# Mutating an antibody Fv against a PRD domain-containing protein

The target is a PRD domain-containing protein from Bacilli.

Target sequence: MNEKVYIEAKECTMEIYEEFRNEQNFTVKQSVAATFEESIFPMKKDKVEYTSVFLNLALICLKHGFMPNYILNRIEKIKKQPLKNLSSAEISQYNEDLTEIDNLLSQGDFEIDKDDIYLLRVNMLLGE

Starting Fv, with each chain numbered sequentially: VH: EVQLVQSGAEVKKPGASVKVSCKASGYTFLDYPIHWVRQAPGQGLEWMGRINPLFDYTNYAQKFQGRVTMTRDTSISTAYMELSRLRSDDTAVYYCARGEGDYWGQGTLVTVSS VL: QSVLTQPPSVSEAPRQRVTISCSGSSSNDRIRYVHWYQQLPGKAPKLLIYYDDSRAAGVSDRFSGSKSGTSASLAISGLQSEDEADYYCAAAYRFRPIYVFGGGTKLTVL

All structures and outcomes here are computed predictions of the interface, and none has been checked by experiment.

## Heavy L30T

Heavy L30, in CDR-H1, rests against target L125 and makes a backbone hydrogen bond to target R121. How does threonine compare?

Prediction: The candidate scores below the starting design, which remains the current lead. The model cannot place it reliably, so its contacts are unknown. The shorter, more polar threonine may be a poorer partner for target L125.

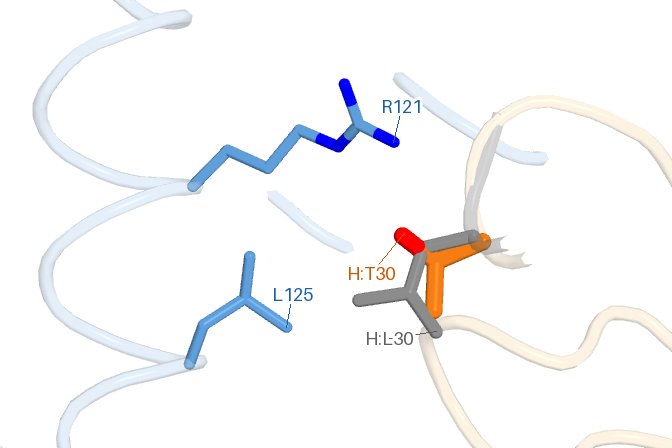
Heavy L30T laid onto the earlier pose near target R121 and L125, with the old side chain gray, the new one orange and target residues blue. Throughout, dashed lines are the polar contacts of just the one model drawn; only those that persist from model to model count as bonds in the text.

## Light P97R

Light P97, in CDR-L3, only grazes target E38. What happens with arginine there?

Prediction: This candidate is more likely to bind, by the model, and becomes the current lead. Light R97 forms salt bridges with target E15 and E19 and lies against I16. The pose shifts, adding salt bridges from light R32 to target D46 and from light R94 to target E15, while light R94 also meets target C12. A long, positive side chain plausibly suits this acidic helix, though the new pose may share the credit.

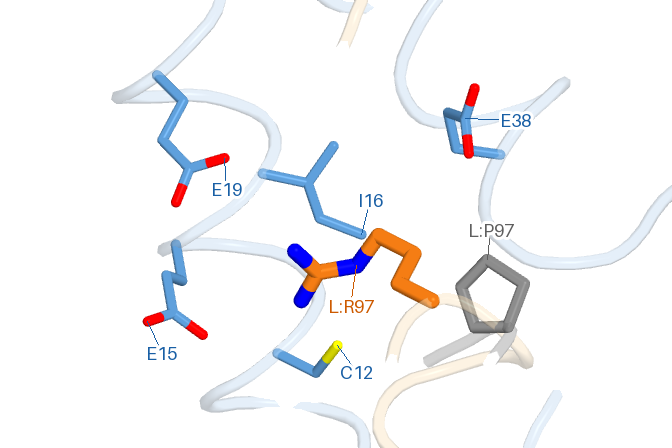
Light P97R with target C12, E15, I16, E19 and E38.

## Heavy Y57H

Heavy Y57, in CDR-H2, hydrogen bonds to target E19 and contacts E19, F20 and E38. Does histidine change the outlook?

Prediction: The two score about level, and the current lead stays. Histidine hydrogen bonds to target E19 and E38 and still touches F20, while the heavy F55 backbone gains a hydrogen bond to target Q24. The smaller polar ring appears to be an adequate substitute.

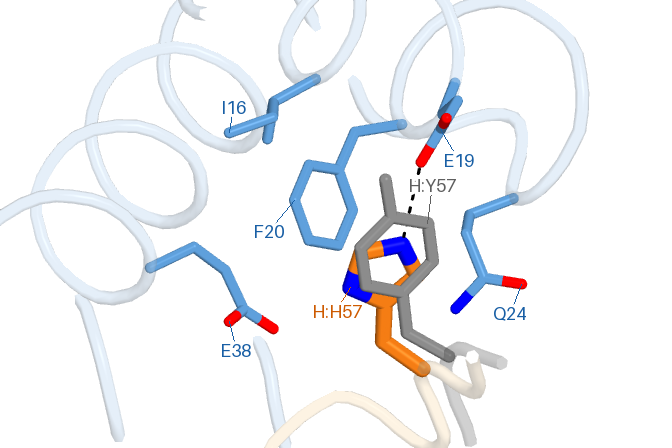
Heavy Y57H with target I16, E19, F20, Q24 and E38.

## Light R96G

In the current lead, light R96 of CDR-L3 lies against target M43. What follows from replacing it with glycine?

Prediction: The candidate is superior by the score, so the mutation is carried forward. Glycine makes no lasting target contact. Light Y33 gains contact with target P42, and light R97 loses its salt bridge to target E15. These changes do not clearly explain the gain; less bulk or a more flexible backbone may help the loop settle.

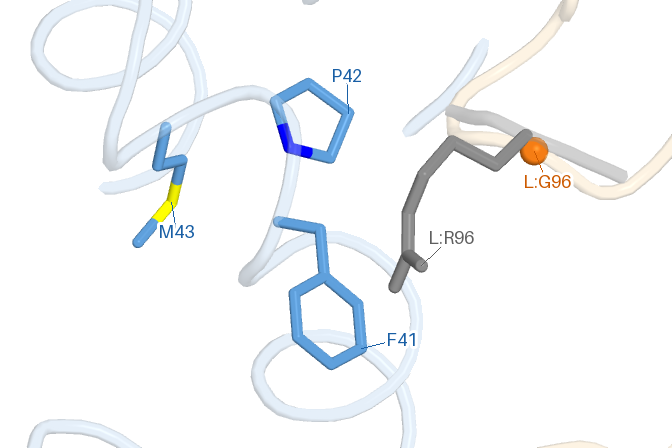
Light R96G with target F41, P42 and M43.

## Heavy Y57D

Heavy Y57 still hydrogen bonds to target E19 and sits against F20 and E38. How does aspartate fare?

Prediction: By the model, this candidate is less likely to bind than the current lead and is set aside. Aspartate touches target F20 and hydrogen bonds to Q24, but it loses the bond to E19 and brings a negative charge close to E38. Light Y33 and Y51 lose packing around target F41, P42 and K45. Charge repulsion is a likely cause, and new salt bridges from light R30 and R97 apparently do not compensate.

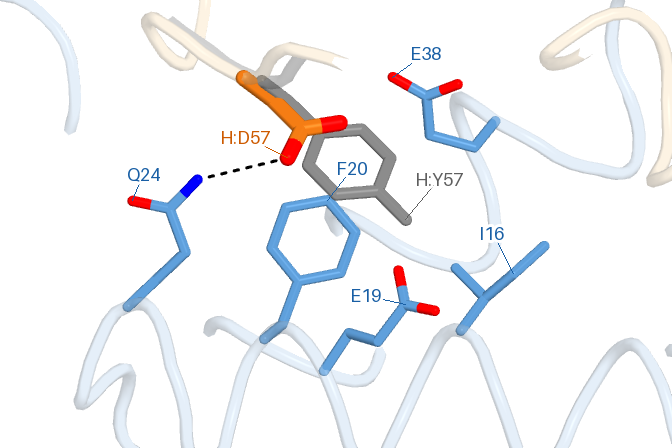
Heavy Y57D with target I16, E19, F20, Q24 and E38.

## Heavy Y57A

The same heavy tyrosine, in contact with target E19, F20 and E38, now becomes alanine. Where does this candidate stand?

Prediction: It is about even with the current lead, which is retained. Alanine keeps only the contact with target F20. Light R97 gains a salt bridge to target E38, and light Y33 loses contact with target P42. Since histidine and alanine are both tolerated, aspartate's trouble probably comes from its charge rather than the missing ring.

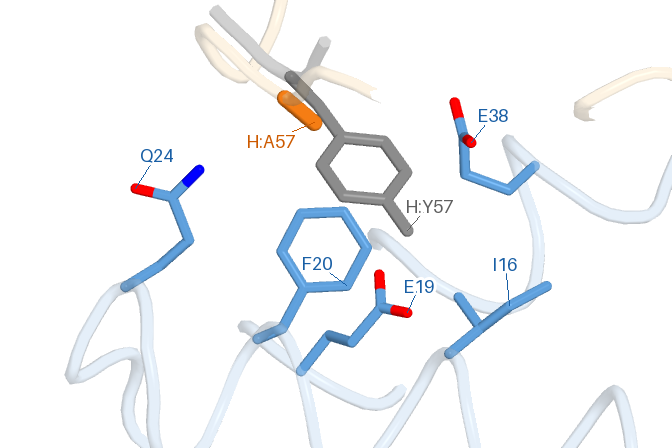
Heavy Y57A with target I16, E19, F20, Q24 and E38.

## Light N28T

Light N28, in CDR-L1, just brushes target M1. Does threonine make a difference?

Prediction: The score is essentially unchanged, and the mutation is not kept. Threonine has no persistent contact with the target, suggesting that this position lies outside the working interface.

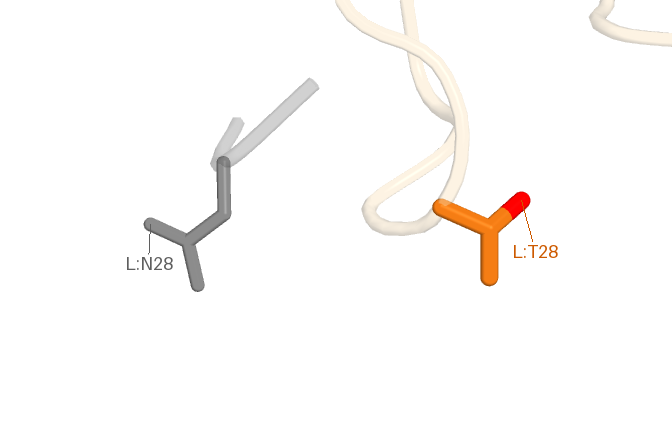
Light N28T, with the old binder laid onto the new pose and no target residue close enough to draw.

## Light F95Y

Light F95, in CDR-L3, nestles among target A9, C12, I16, S39, P42, E49 and V53. What does tyrosine's added hydroxyl do?

Prediction: The candidate is inferior by the score, leaving the current lead in place. Tyrosine keeps most of the contacts but loses target A9 and V53, while heavy L54 picks up target E37. The hydroxyl probably fits poorly in the nonpolar part of this pocket.

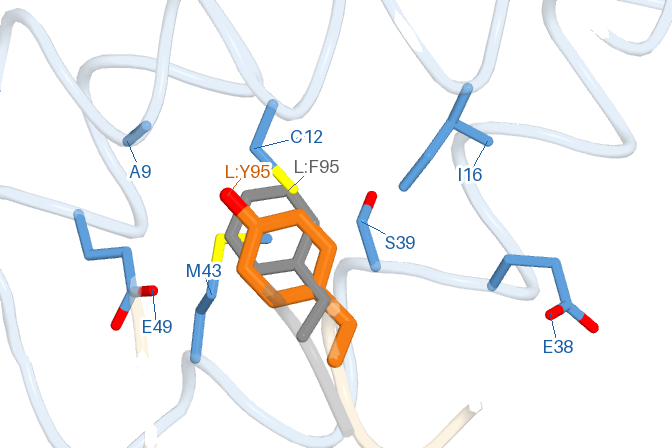
Light F95Y with target A9, C12, I16, E38, S39, M43 and E49.

## Light R32G

Light R32, in CDR-L1, forms a salt bridge with target E49. How does the design respond to glycine?

Prediction: It is about as likely to bind as before, by the model, and the current lead stands. Glycine holds no regular target contact, and heavy L54 gains one with target E37. The salt bridge seems dispensable, perhaps because water competes for charges at a protein surface.

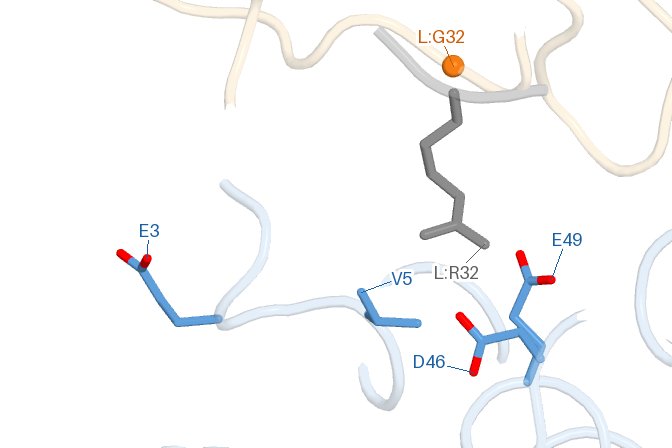
Light R32G with target E3, V5, D46 and E49.

## Heavy D31Y

Heavy D31, in CDR-H1, has only glancing contact with target F41 and R121 in the current lead. What comes of putting tyrosine here?

Prediction: The candidate scores much the same and is not adopted. Tyrosine lies against target R121 and hydrogen bonds to it through the backbone. Light R97 gains contact with target E38, but light Y51 loses target F41, so the gains and losses may cancel.

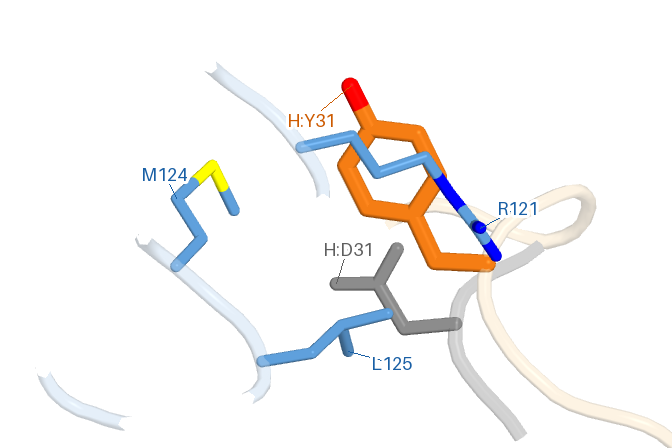
Heavy D31Y with target R121, M124 and L125.

## Heavy D56S

Heavy D56, in CDR-H2, makes faint contact with target Q24. Does a change to serine matter?

Prediction: Neither design is clearly superior by the score, so the current lead continues. Serine does not engage the target consistently. The charge it replaces probably contributes little at this edge of the interface.

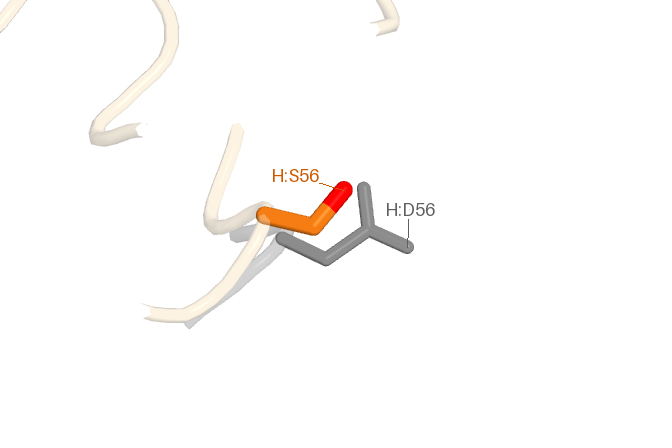
Heavy D56S, with no target residue close enough to draw.

## Light F95V

Light F95 occupies the pocket lined by target A9, C12, I16, S39, P42, E49 and V53. How does valine do in its place?

Prediction: This candidate scores far below the current lead and is dropped. Valine touches target C12 and S39 and makes a backbone hydrogen bond to E49, but loses A9, I16, P42 and V53. Light R32 gains a salt bridge to target E8. Valine is likely too short to fill the pocket, which, given the tyrosine result, seems to need both bulk and nonpolar character.

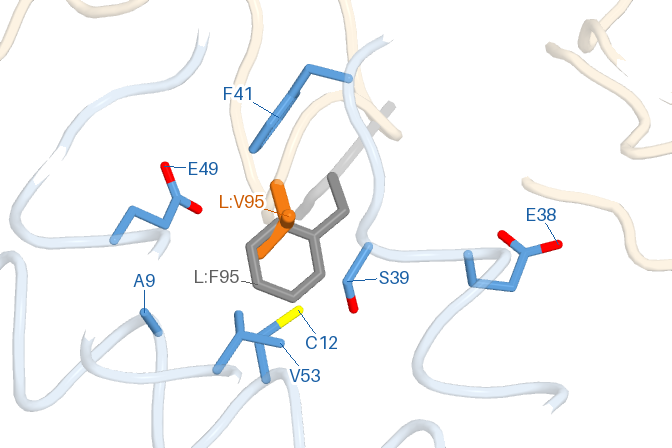
Light F95V with target A9, C12, E38, S39, F41, E49 and V53.

## Light Y51R

Light Y51, in CDR-L2, leans on target F41 and K45. What is the effect of arginine?

Prediction: The model rates the candidate less likely to bind, and the current lead is unchanged. Arginine only skims target F41 and K44. Light Y33 loses target P42, heavy L54 trades target R121 for E37, and light R30 gains a salt bridge to target E11. An aromatic ring probably suits this loop better than a positive charge near its lysines.

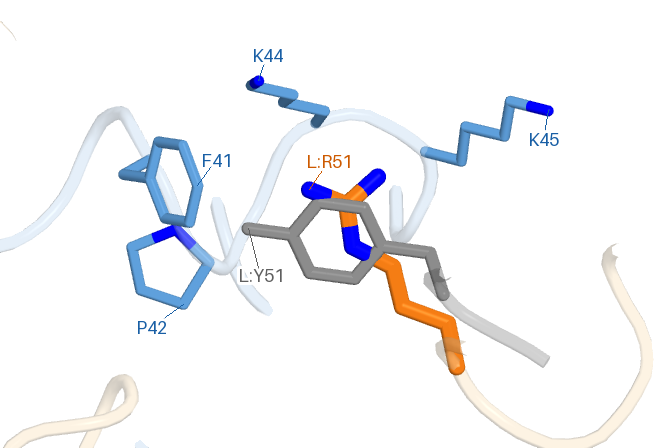
Light Y51R with target F41, P42, K44 and K45.

## Heavy L54Y

Heavy L54, in CDR-H2, sits against target R121. How does tyrosine compare with leucine?

Prediction: The candidate scores above the current lead and replaces it. Tyrosine contacts the same target residue, so the contacts alone do not explain the gain. Its ring may offer R121 a broader surface or a cation–π interaction.

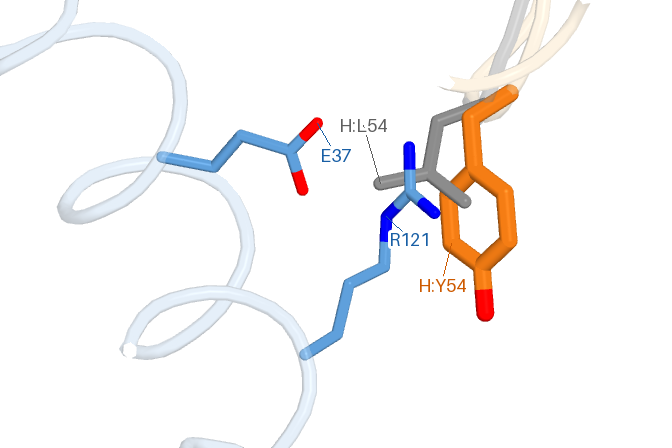
Heavy L54Y with target E37 and R121.

## Light R94L

Light R94, in CDR-L3, touches target C12 and forms a salt bridge with E15. What happens when it becomes leucine?

Prediction: By the score, the candidate is inferior, and arginine is retained. Leucine contacts target C12 and E15 but cannot pair with the charge. Light R30 takes up a salt bridge to target E15, and heavy Y54 gains target E37. However, heavy N52 and F55 lose packing with target E38 and F26, respectively, and light R32 loses its bridge to target E49. The arginine may help hold the wider interface in position.

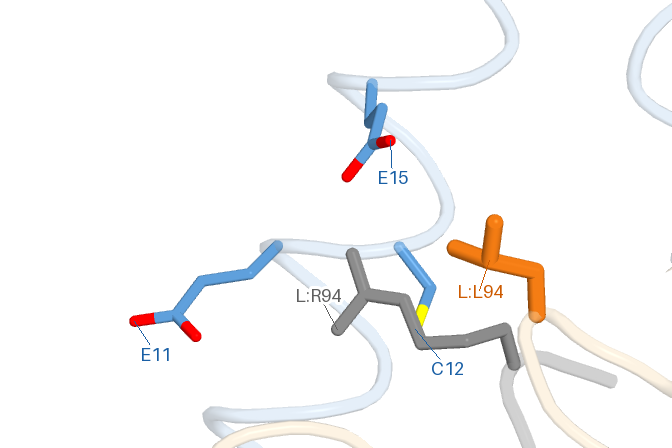
Light R94L with target E11, C12 and E15.

## The final design

The best design combines light P97R, light R96G and heavy L54Y. It scores far above the starting design, and its interface is predicted with confidence.

Final Fv: VH: EVQLVQSGAEVKKPGASVKVSCKASGYTFLDYPIHWVRQAPGQGLEWMGRINPYFDYTNYAQKFQGRVTMTRDTSISTAYMELSRLRSDDTAVYYCARGEGDYWGQGTLVTVSS VL: QSVLTQPPSVSEAPRQRVTISCSGSSSNDRIRYVHWYQQLPGKAPKLLIYYDDSRAAGVSDRFSGSKSGTSASLAISGLQSEDEADYYCAAAYRFGRIYVFGGGTKLTVL

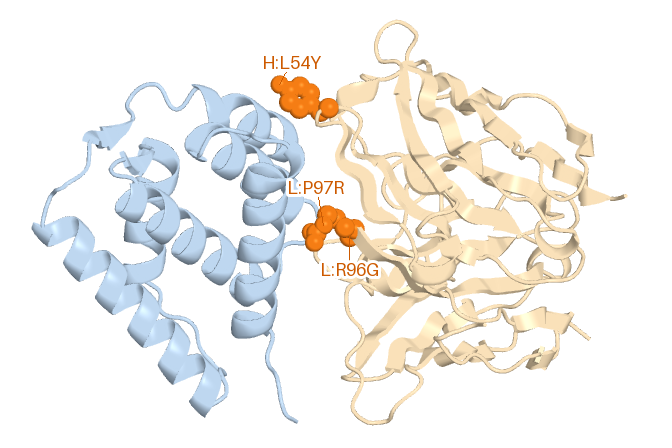
The final complex, with the target pale blue, the binder pale orange and side chains that differ from the start shown as orange spheres.

## What this target wants

The predictions most strongly favor a large, nonpolar ring at light 95, where phenylalanine fills the pocket formed by target A9, C12, I16, S39 and V53. Around it, they favor arginine at light 94 to pair with target E15, glycine at light 96 and arginine at light 97. Light R97 keeps only its contact with target I16 in the final model, so its benefit may not depend on salt bridges.

Tyrosine is preferred at light 51, against target F41 and P42, and at heavy 54, against target R121. Leucine is preferred to threonine at heavy 30. Heavy F55 covers target F20, F26, A34 and E37, and heavy R50 and N52 engage target E38, although no candidate tests these positions. Light 28 and 32 and heavy 31 and 56 tolerate the mutations tried, and heavy 57 accepts histidine or alanine.

The predictions argue against shrinking light 95 or adding a hydroxyl to it, removing the charge at light 94, placing a negative charge at heavy 57 beside target E38, and placing a positive charge at light 51 near the target's lysines.